# Shaping a minibinder for a bacterial DNA cytosine methyltransferase

The starting design is a 79-residue minibinder modelled against a bacterial DNA cytosine methyltransferase, possibly just one domain of it.

Target: MKAVELYAGAGGMSLGLRRAGFDVIRAYDHMQCAVDIYNRNIGYHAVLADLGDIASIAPEISKLRPDLIVGGPPCQDFSSAGARVEGERANHTKIFAVYVCAAAPEWFLMENVRRAQNSAAWAEARQMLVNAGYGLTQL

Starting binder: DDDDFDENEEEFREALKKAEKSPKGIEFDVEELKKAIEETGRNFFIAPKGDIKDEETRRRFRQLLRFLNYYILALAESQ

This is the structural model for those sequences.
């Protein structure tokens, strides 16, 4: 099962995916240091990218024809002390949903902090994914 | 933490060997896995396109549950 990972960081989730028998063929992260660590230790398929640039990246992911999209987008809920800045970072949950809908994998798996489940961003993302035909199981 | 994890090529190779040897048909108790996830303060959403009714879909769901088991252990160590 071919997997694409969004928000991959240094590759902890990718390693777990490989242990379970998934073939991670591409990983994306916005931090160069994370991409470098990933590529040195996991495999040469991590790409430096700002996933907010949907127009550039979504076609690339779709051409890979992933069976699974996995991601743990950052959530603004955990930064209640000062994260008044709205923007691409605040909406990465919705951005994740856009990539899933565009590539239409047979599966997706999303990690989020528990408190994010009550956010407007999650409500919108959930509606997009349900409308695209995904049957969500929450764990 | 995750930095040391990424630098250890022998541990990476061992993780790949364990993933290849993961027994088919050994399933995590979903309720025990849910409790373990709750302790992390995270949610995981697993979603097939369509219905998880046929055997292939159930096999993939179990494979994703095995992934979560491995990942939750690693996540606990990174805390």
């Amino acid at each position: 099962m071919k997997a694409v990972e969004l928000y991959a960081g240094a590759g902890g989730m990718s390693l777990g995916l490989r242990r379970a028998g998934f073939d991670v063929i591409r990983a994306y992260d916005h931090m160069q240091c994370a991409v470098d660590i990933y590529n040195r230790n996991i495999g040469y398929h991590a790409v430096l990218a700002d996933l907010g640039d949907i127009a550039s990246i979504a076609p690339e992911i779709s051409k890979l024809r992933p069976d699974l999209i996995v991601g743990g987008p950052p959530c603004q809920d955990f930064s209640s002390a000062g994260a008044r800045v709205e923007g691409e970072r605040a909406n990465h949950t919705k951005i994740f949903a856009v990539y899933v809908c565009a590539a239409a994998p047979e599966w997706f798996l999303m990690e989020n902090v528990r408190r994010a489940q009550n956010s407007a961003a999650w409500a919108e993302a959930r509606q997009m994914l349900v409308n695209a035909g995904y049957g969500l199981t929450q764990l | 933490d995750d930095d040391d994890f990424d630098e250890n090529e022998e541990e990476f190779r061992e993780a790949l060997k364990k993933a290849e040897k993961s027994p088919k048909g050994i399933e995590f108790d979903v309720e025990e896995l849910k409790k373990a996830i709750e302790e992390t303060g995270r949610n995981f959403f697993i979603a097939p396109k369509g219905d998880i009714k046929d055997e292939e879909t159930r096999r993939r769901f179990r494979q994703l549950l095995r992934f979560l088991n491995y990942y939750i252990l690693a996540l606990a160590e990174s805390q």

The binder's strand, residues 42 to 48, lies between two target strands and forms backbone hydrogen bonds with both, from F108 to N112 on one side and G135 to L139 on the other. Its second helix reaches target R114 and L139, while its third covers target W107, L109 and the helix around M13 and A20.

Every structure and effect here comes from computer prediction, with nothing measured in the lab. Each step makes one or more swaps in the binder and is compared with the current lead, the best design up to that point.

## 1. What does A47G do in the binder's strand?

Prediction: A47G is expected to enhance affinity, and it becomes the current lead. Alanine's methyl group sits against target F108, Y134 and L136. Glycine gives up those contacts but keeps the backbone hydrogen bond to F108. The spot may be so tight that the strands pair more comfortably without a side chain.

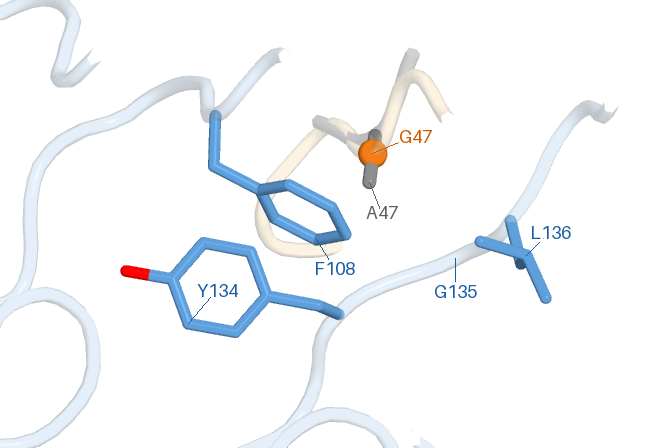
A47G near target F108, Y134 and L136, with the old side chain gray, the new one orange and target residues blue. Throughout, dashed lines are the polar contacts of just the one model drawn; the discussion ignores those that don't recur across predictions.

## 2. How do I46L and Q63I fare together?

Prediction: The pair makes a poorer predicted binder and is dropped. In the strand, leucine keeps isoleucine's contacts with target W107 and L109 and adds L139. In the third helix, I63 loses glutamine's hydrogen bond to the target A20 backbone and its contact with F22. That lost bond could matter, as could leucine's weaker preference for strands.

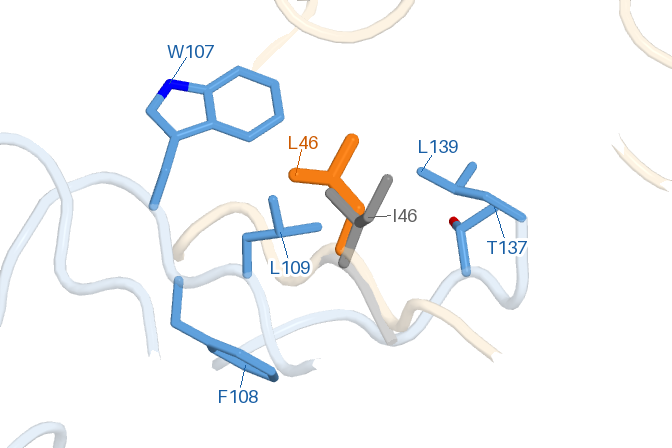
I46L beside target W107, L109 and L139.

## 3. What follows from P48T at the strand's end?

Prediction: P48T gives a better predicted binder and is carried forward. Like proline, threonine touches target W107 and pairs with the G135 backbone, but it also hydrogen-bonds to the E106 backbone. A strand-friendly residue with a hydroxyl group plausibly suits this edge.

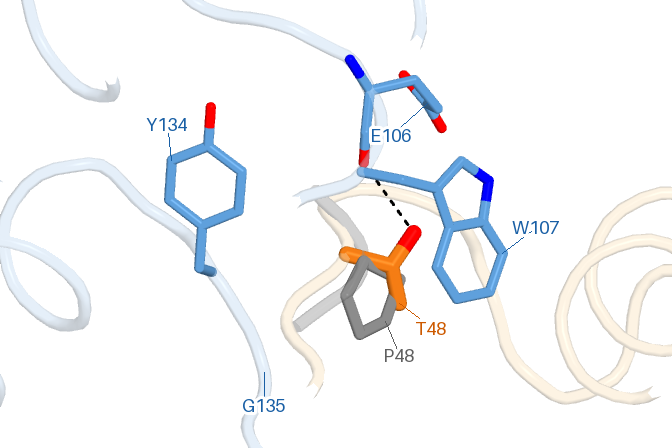
P48T with target E106, W107 and G135.

## 4. What happens with N43V and F45R?

Prediction: Affinity is expected to rise, and both strand swaps join the current lead. V43 keeps asparagine's backbone bond to target N112 and contact with R114, and now also rests against N112 and Q138. R45 gives up phenylalanine's side-chain contact with M110 but still lies along W122, adding hydrogen bonds to N112, Q138 and the Q117 backbone. Arginine's long stem and polar tip seem suited to this mixed surface, though either swap could supply the gain.

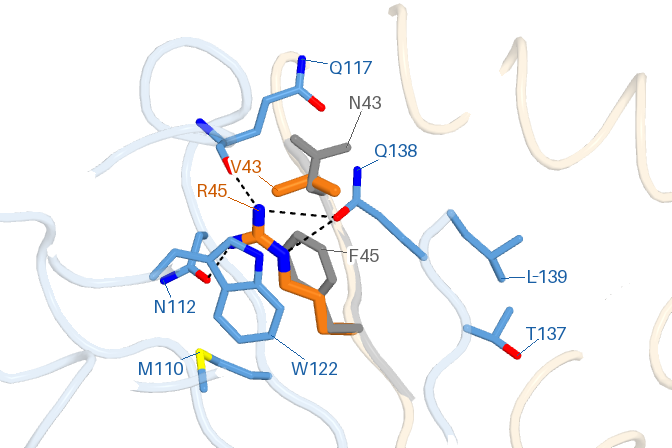
F45R and N43V among target N112, Q117, W122 and Q138.

## 5. Where do F5Y and F61A lead?

Prediction: Expected affinity is about unchanged, so the current lead stays. In the first helix, Y5 leaves target L136 and T137, and its backbone bonds to R126. In the third, alanine only grazes W107, whereas F61 meets both W107 and T137. New contacts from binder E9 and F12 to those same two residues may compensate.

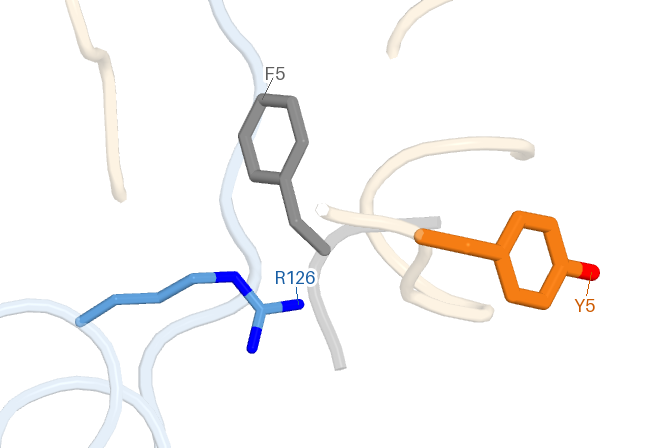
F5Y near target R126, with the old binder laid onto the new pose.

## 6. What comes of D1E, I37T and L65F?

Prediction: Together they are expected to reduce affinity, and none is kept. The binder's first residue loses a faint contact with target R126. T37, in the second helix, still meets target L139, and F65 touches it more fully than leucine does. The contacts offer no clear explanation, although threonine is a less oily partner for L139 than isoleucine.

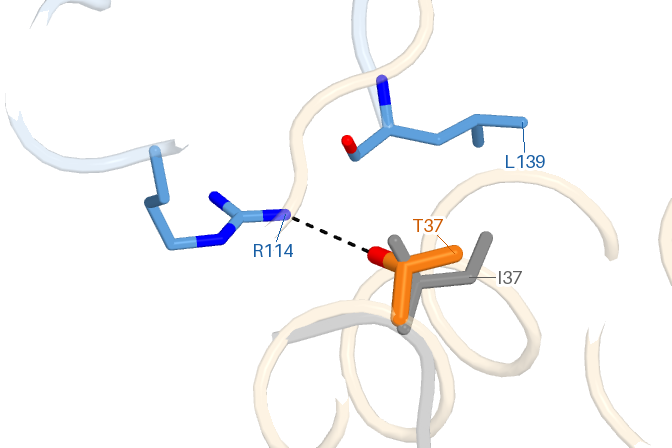
I37T near target R114 and L139.

## 7. How does the design respond to I37R and T48S?

Prediction: This is a poorer predicted binder, and it is set aside. R37 gains a hydrogen bond to the target L139 backbone but brings its positive charge close to R114. S48 loses threonine's bond to the target E106 backbone despite also having a hydroxyl. The repulsion, the missing bond or both could be responsible.

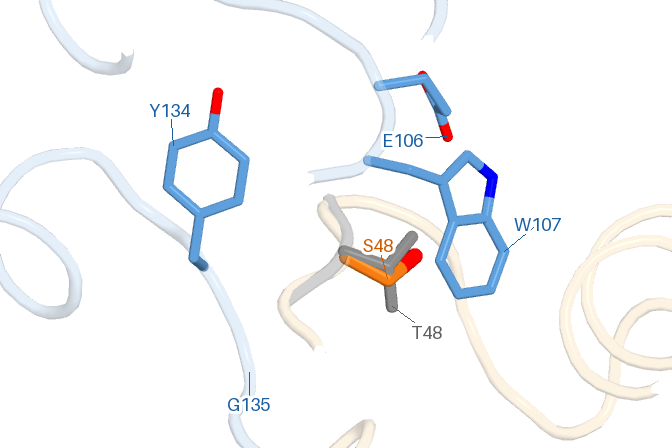
T48S beside target E106, W107 and G135.

## 8. What is the effect of L68V in the third helix?

Prediction: L68V leaves predicted affinity much as it is and is not adopted. The shorter valine scarcely reaches target L109, which leucine rests against, and binder Y71 loses its hydrogen bond to target E111. Neither contact appears essential.

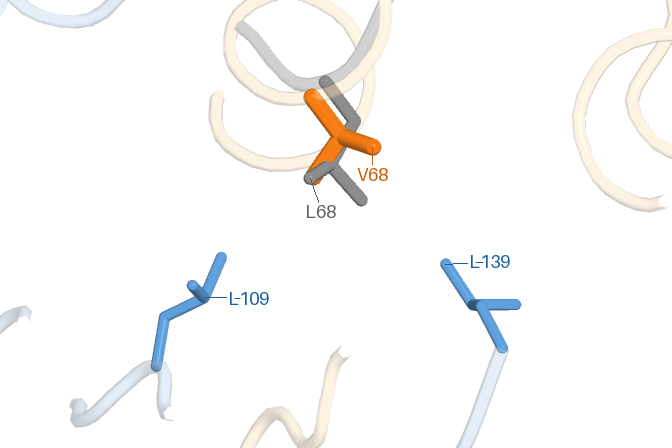
L68V with target L109 and L139.

## 9. What does F44I do in the strand?

Prediction: No real change in affinity is expected, and the current lead holds. Isoleucine reproduces phenylalanine's contacts with target L109 and E111 and its backbone pairing with L139. The site apparently does not need an aromatic ring.

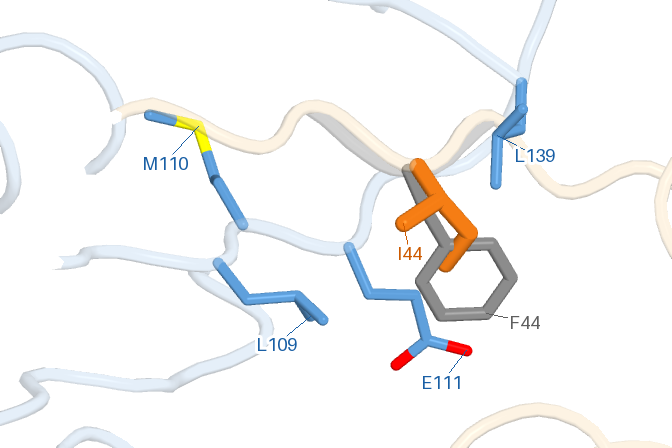
F44I near target L109, E111 and L139.

## 10. How do I37F, E38K and F67Y combine?

Prediction: The three are expected to reduce affinity sharply and are discarded. Each keeps its target neighbours: L139 for F37, R114 for K38, and M13, G16, L17 and L109 for Y67. The contacts therefore leave the drop unexplained. Possible causes are extra bulk at 37, a positive charge beside R114, and a hydroxyl pushed into a nonpolar patch.

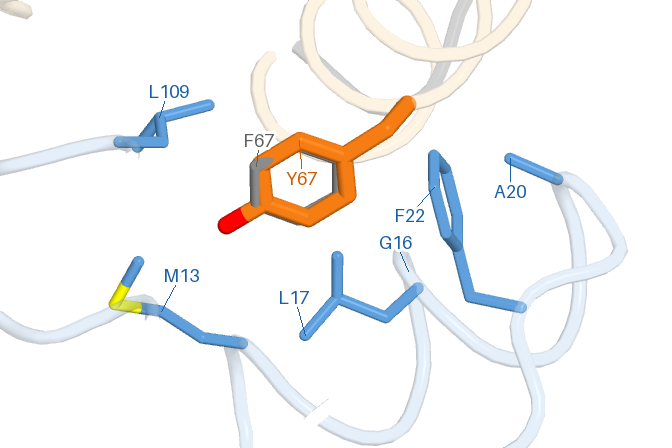
F67Y against target M13, G16, L17 and L109.

## 11. What results from K49Y and Y70F?

Prediction: The design is about as good a predicted binder as the current lead, which stays. In the loop after the strand, Y49 retains lysine's contacts, adds a hydrogen bond to the target A104 backbone and lies against P105 and E106. F70, in the third helix, meets target R19 and A20 just as tyrosine does. More contacts do not guarantee a predicted gain.

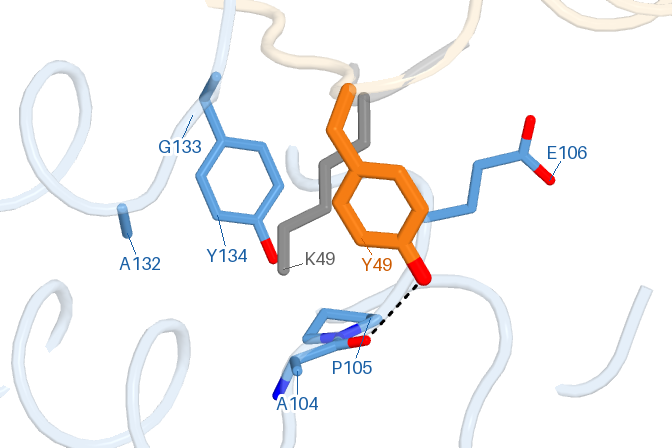
K49Y among target A104, P105, E106 and Y134.

## 12. How do D1E, D4V and F44L play out?

Prediction: Weaker binding is expected, so the swaps are left behind. E1 loses aspartate's slight touch on target R126, and binder position 4 has no lasting target contact before or after. L44 keeps its pairing with target L139 but loses L109. Since isoleucine keeps that contact and is tolerated, leucine's shape may fit less well, though it is not tested alone.

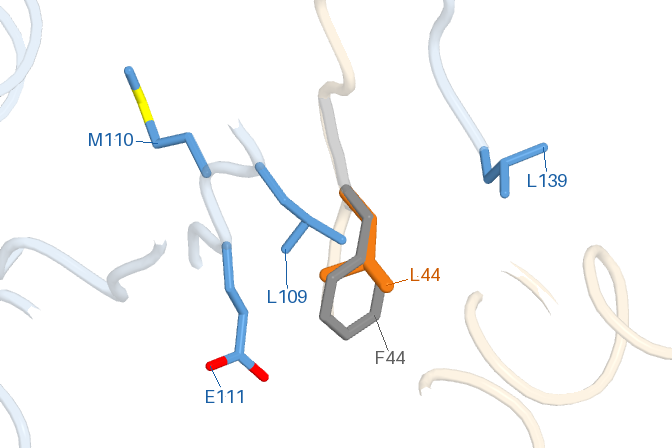
F44L with target L109, E111 and L139.

## 13. What about I37F with T48W?

Prediction: A poorer predicted binder results, and the current lead is retained. F37 only brushes target R114 and L139, loosening isoleucine's hold on L139. W48 spreads over target W107 and G135 to T137 but forfeits the hydrogen bond to E106. The broader coverage seems not to make up for what the two positions lose.

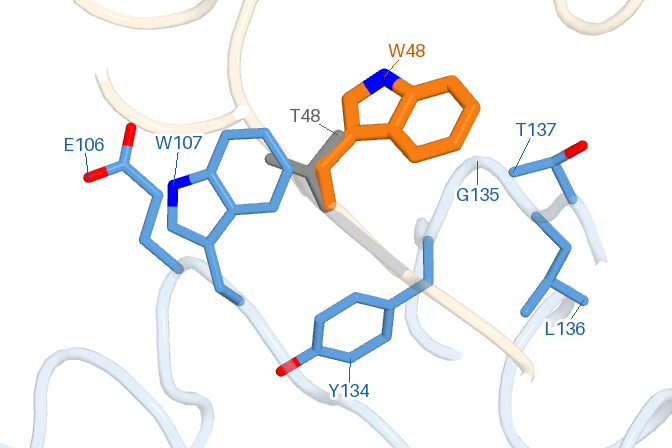
T48W near target E106, W107, G135, L136 and T137.

## 14. What do E38V, F44I and R60E do as a set?

Prediction: The set is expected to enhance affinity and becomes the current lead. V38 stays against target R114, and I44 preserves phenylalanine's contacts. In the third helix, E60 touches target M1 and W107 as arginine does, and adds a hydrogen bond to W107, whose ring NH is a natural partner for a carboxylate. F44I alone makes little difference in step 9, which points toward the other swaps or the combination.

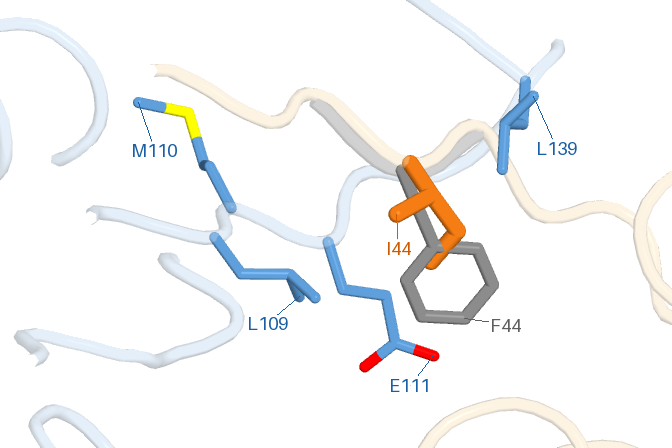
F44I beside target L109, M110, E111 and L139.

## 15. What happens with G47V?

Prediction: G47V is a far poorer predicted binder and is not kept. Valine retains the backbone bond to target F108 and presses against F108, L129, Y134 and L136, while binder R45 loses its hydrogen bond to target N112. With glycine also preferred over alanine, the likely reason is crowding that disturbs the strand.

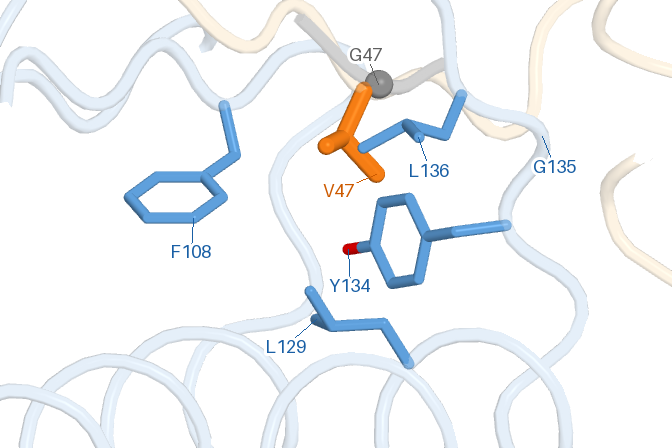
G47V among target F108, L129, Y134 and L136.

## 16. How does F67H affect the third helix's contacts?

Prediction: Affinity is expected to fall, so phenylalanine stays. Histidine still meets target M13, G16 and L17 and adds a hydrogen bond to the L17 backbone, but it no longer reaches L109. A smaller, more polar ring probably fills this hydrophobic patch less well.

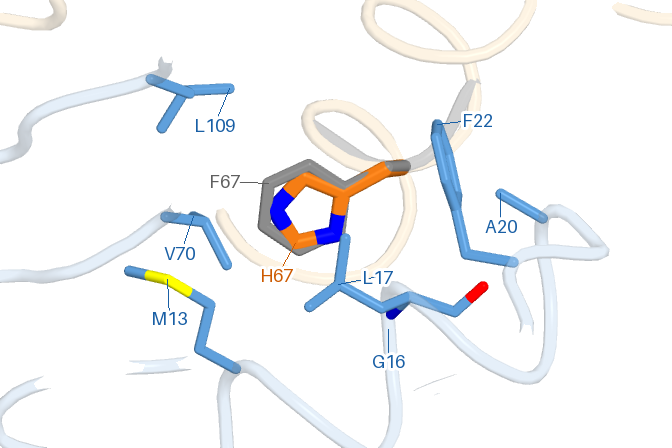
F67H against target M13, G16, L17 and L109.

## 17. What does I37F do on its own?

Prediction: I37F is expected to reduce affinity, leaving the current lead in place. Phenylalanine loses isoleucine's contact with target L139 and only skims R114. The ring seems to fit this spot badly, which may also contribute to the outcomes of steps 10 and 13.

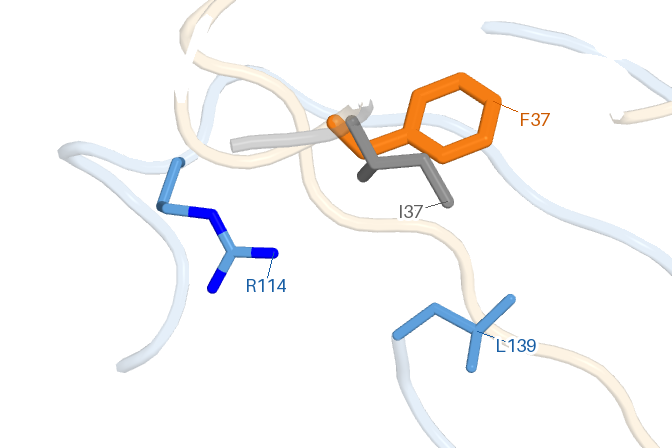
I37F near target R114 and L139.

## The resulting design

The best design overall comes from step 14 and carries E38V, N43V, F44I, F45R, A47G, P48T and R60E. It is a far better predicted binder than the starting design, and its interface is modelled with confidence.

Final binder: DDDDFDENEEEFREALKKAEKSPKGIEFDVEELKKAIVETGRVIRIGTKGDIKDEETRREFRQLLRFLNYYILALAESQ

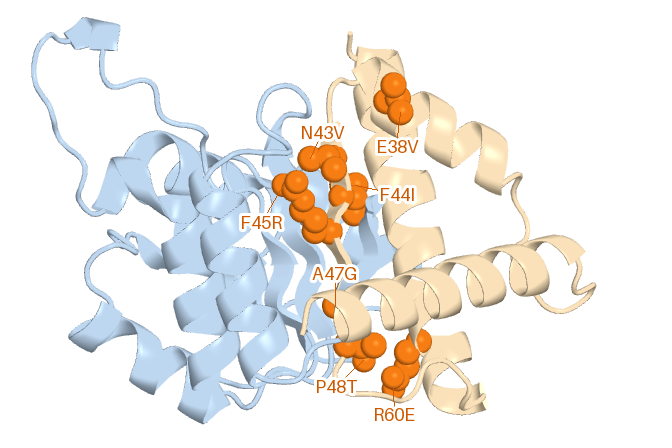
The final complex, with the target pale blue, the binder pale orange and the side chains that differ from the start as orange spheres.

## What does this target want from a binder?

The predictions favor a binder strand paired with both target strands. Its clearest preferences are glycine at 47, where space by target F108 and Y134 looks scarce, and threonine at 48, bonded to the target E106 backbone. V43 and R45 are favored as a pair by target N112, Q117 and Q138. Binder position 44 accepts phenylalanine or isoleucine, and I46 remains against target W107 and L109.

In the binder's helices, the predictions favor isoleucine at 37 against target L139 and phenylalanine at 67 in the patch around target M13, L17 and L109. V38 and a W107-bonding E60 are supported only as part of a set. Binder positions 5, 49, 61, 68 and 70 appear more forgiving.

The predictions argue against bulk at 47, phenylalanine at 37 and histidine at 67. Less certainly, because the swaps come in groups, they disfavor positive charge near target R114 and losing the hydrogen bond from binder position 48.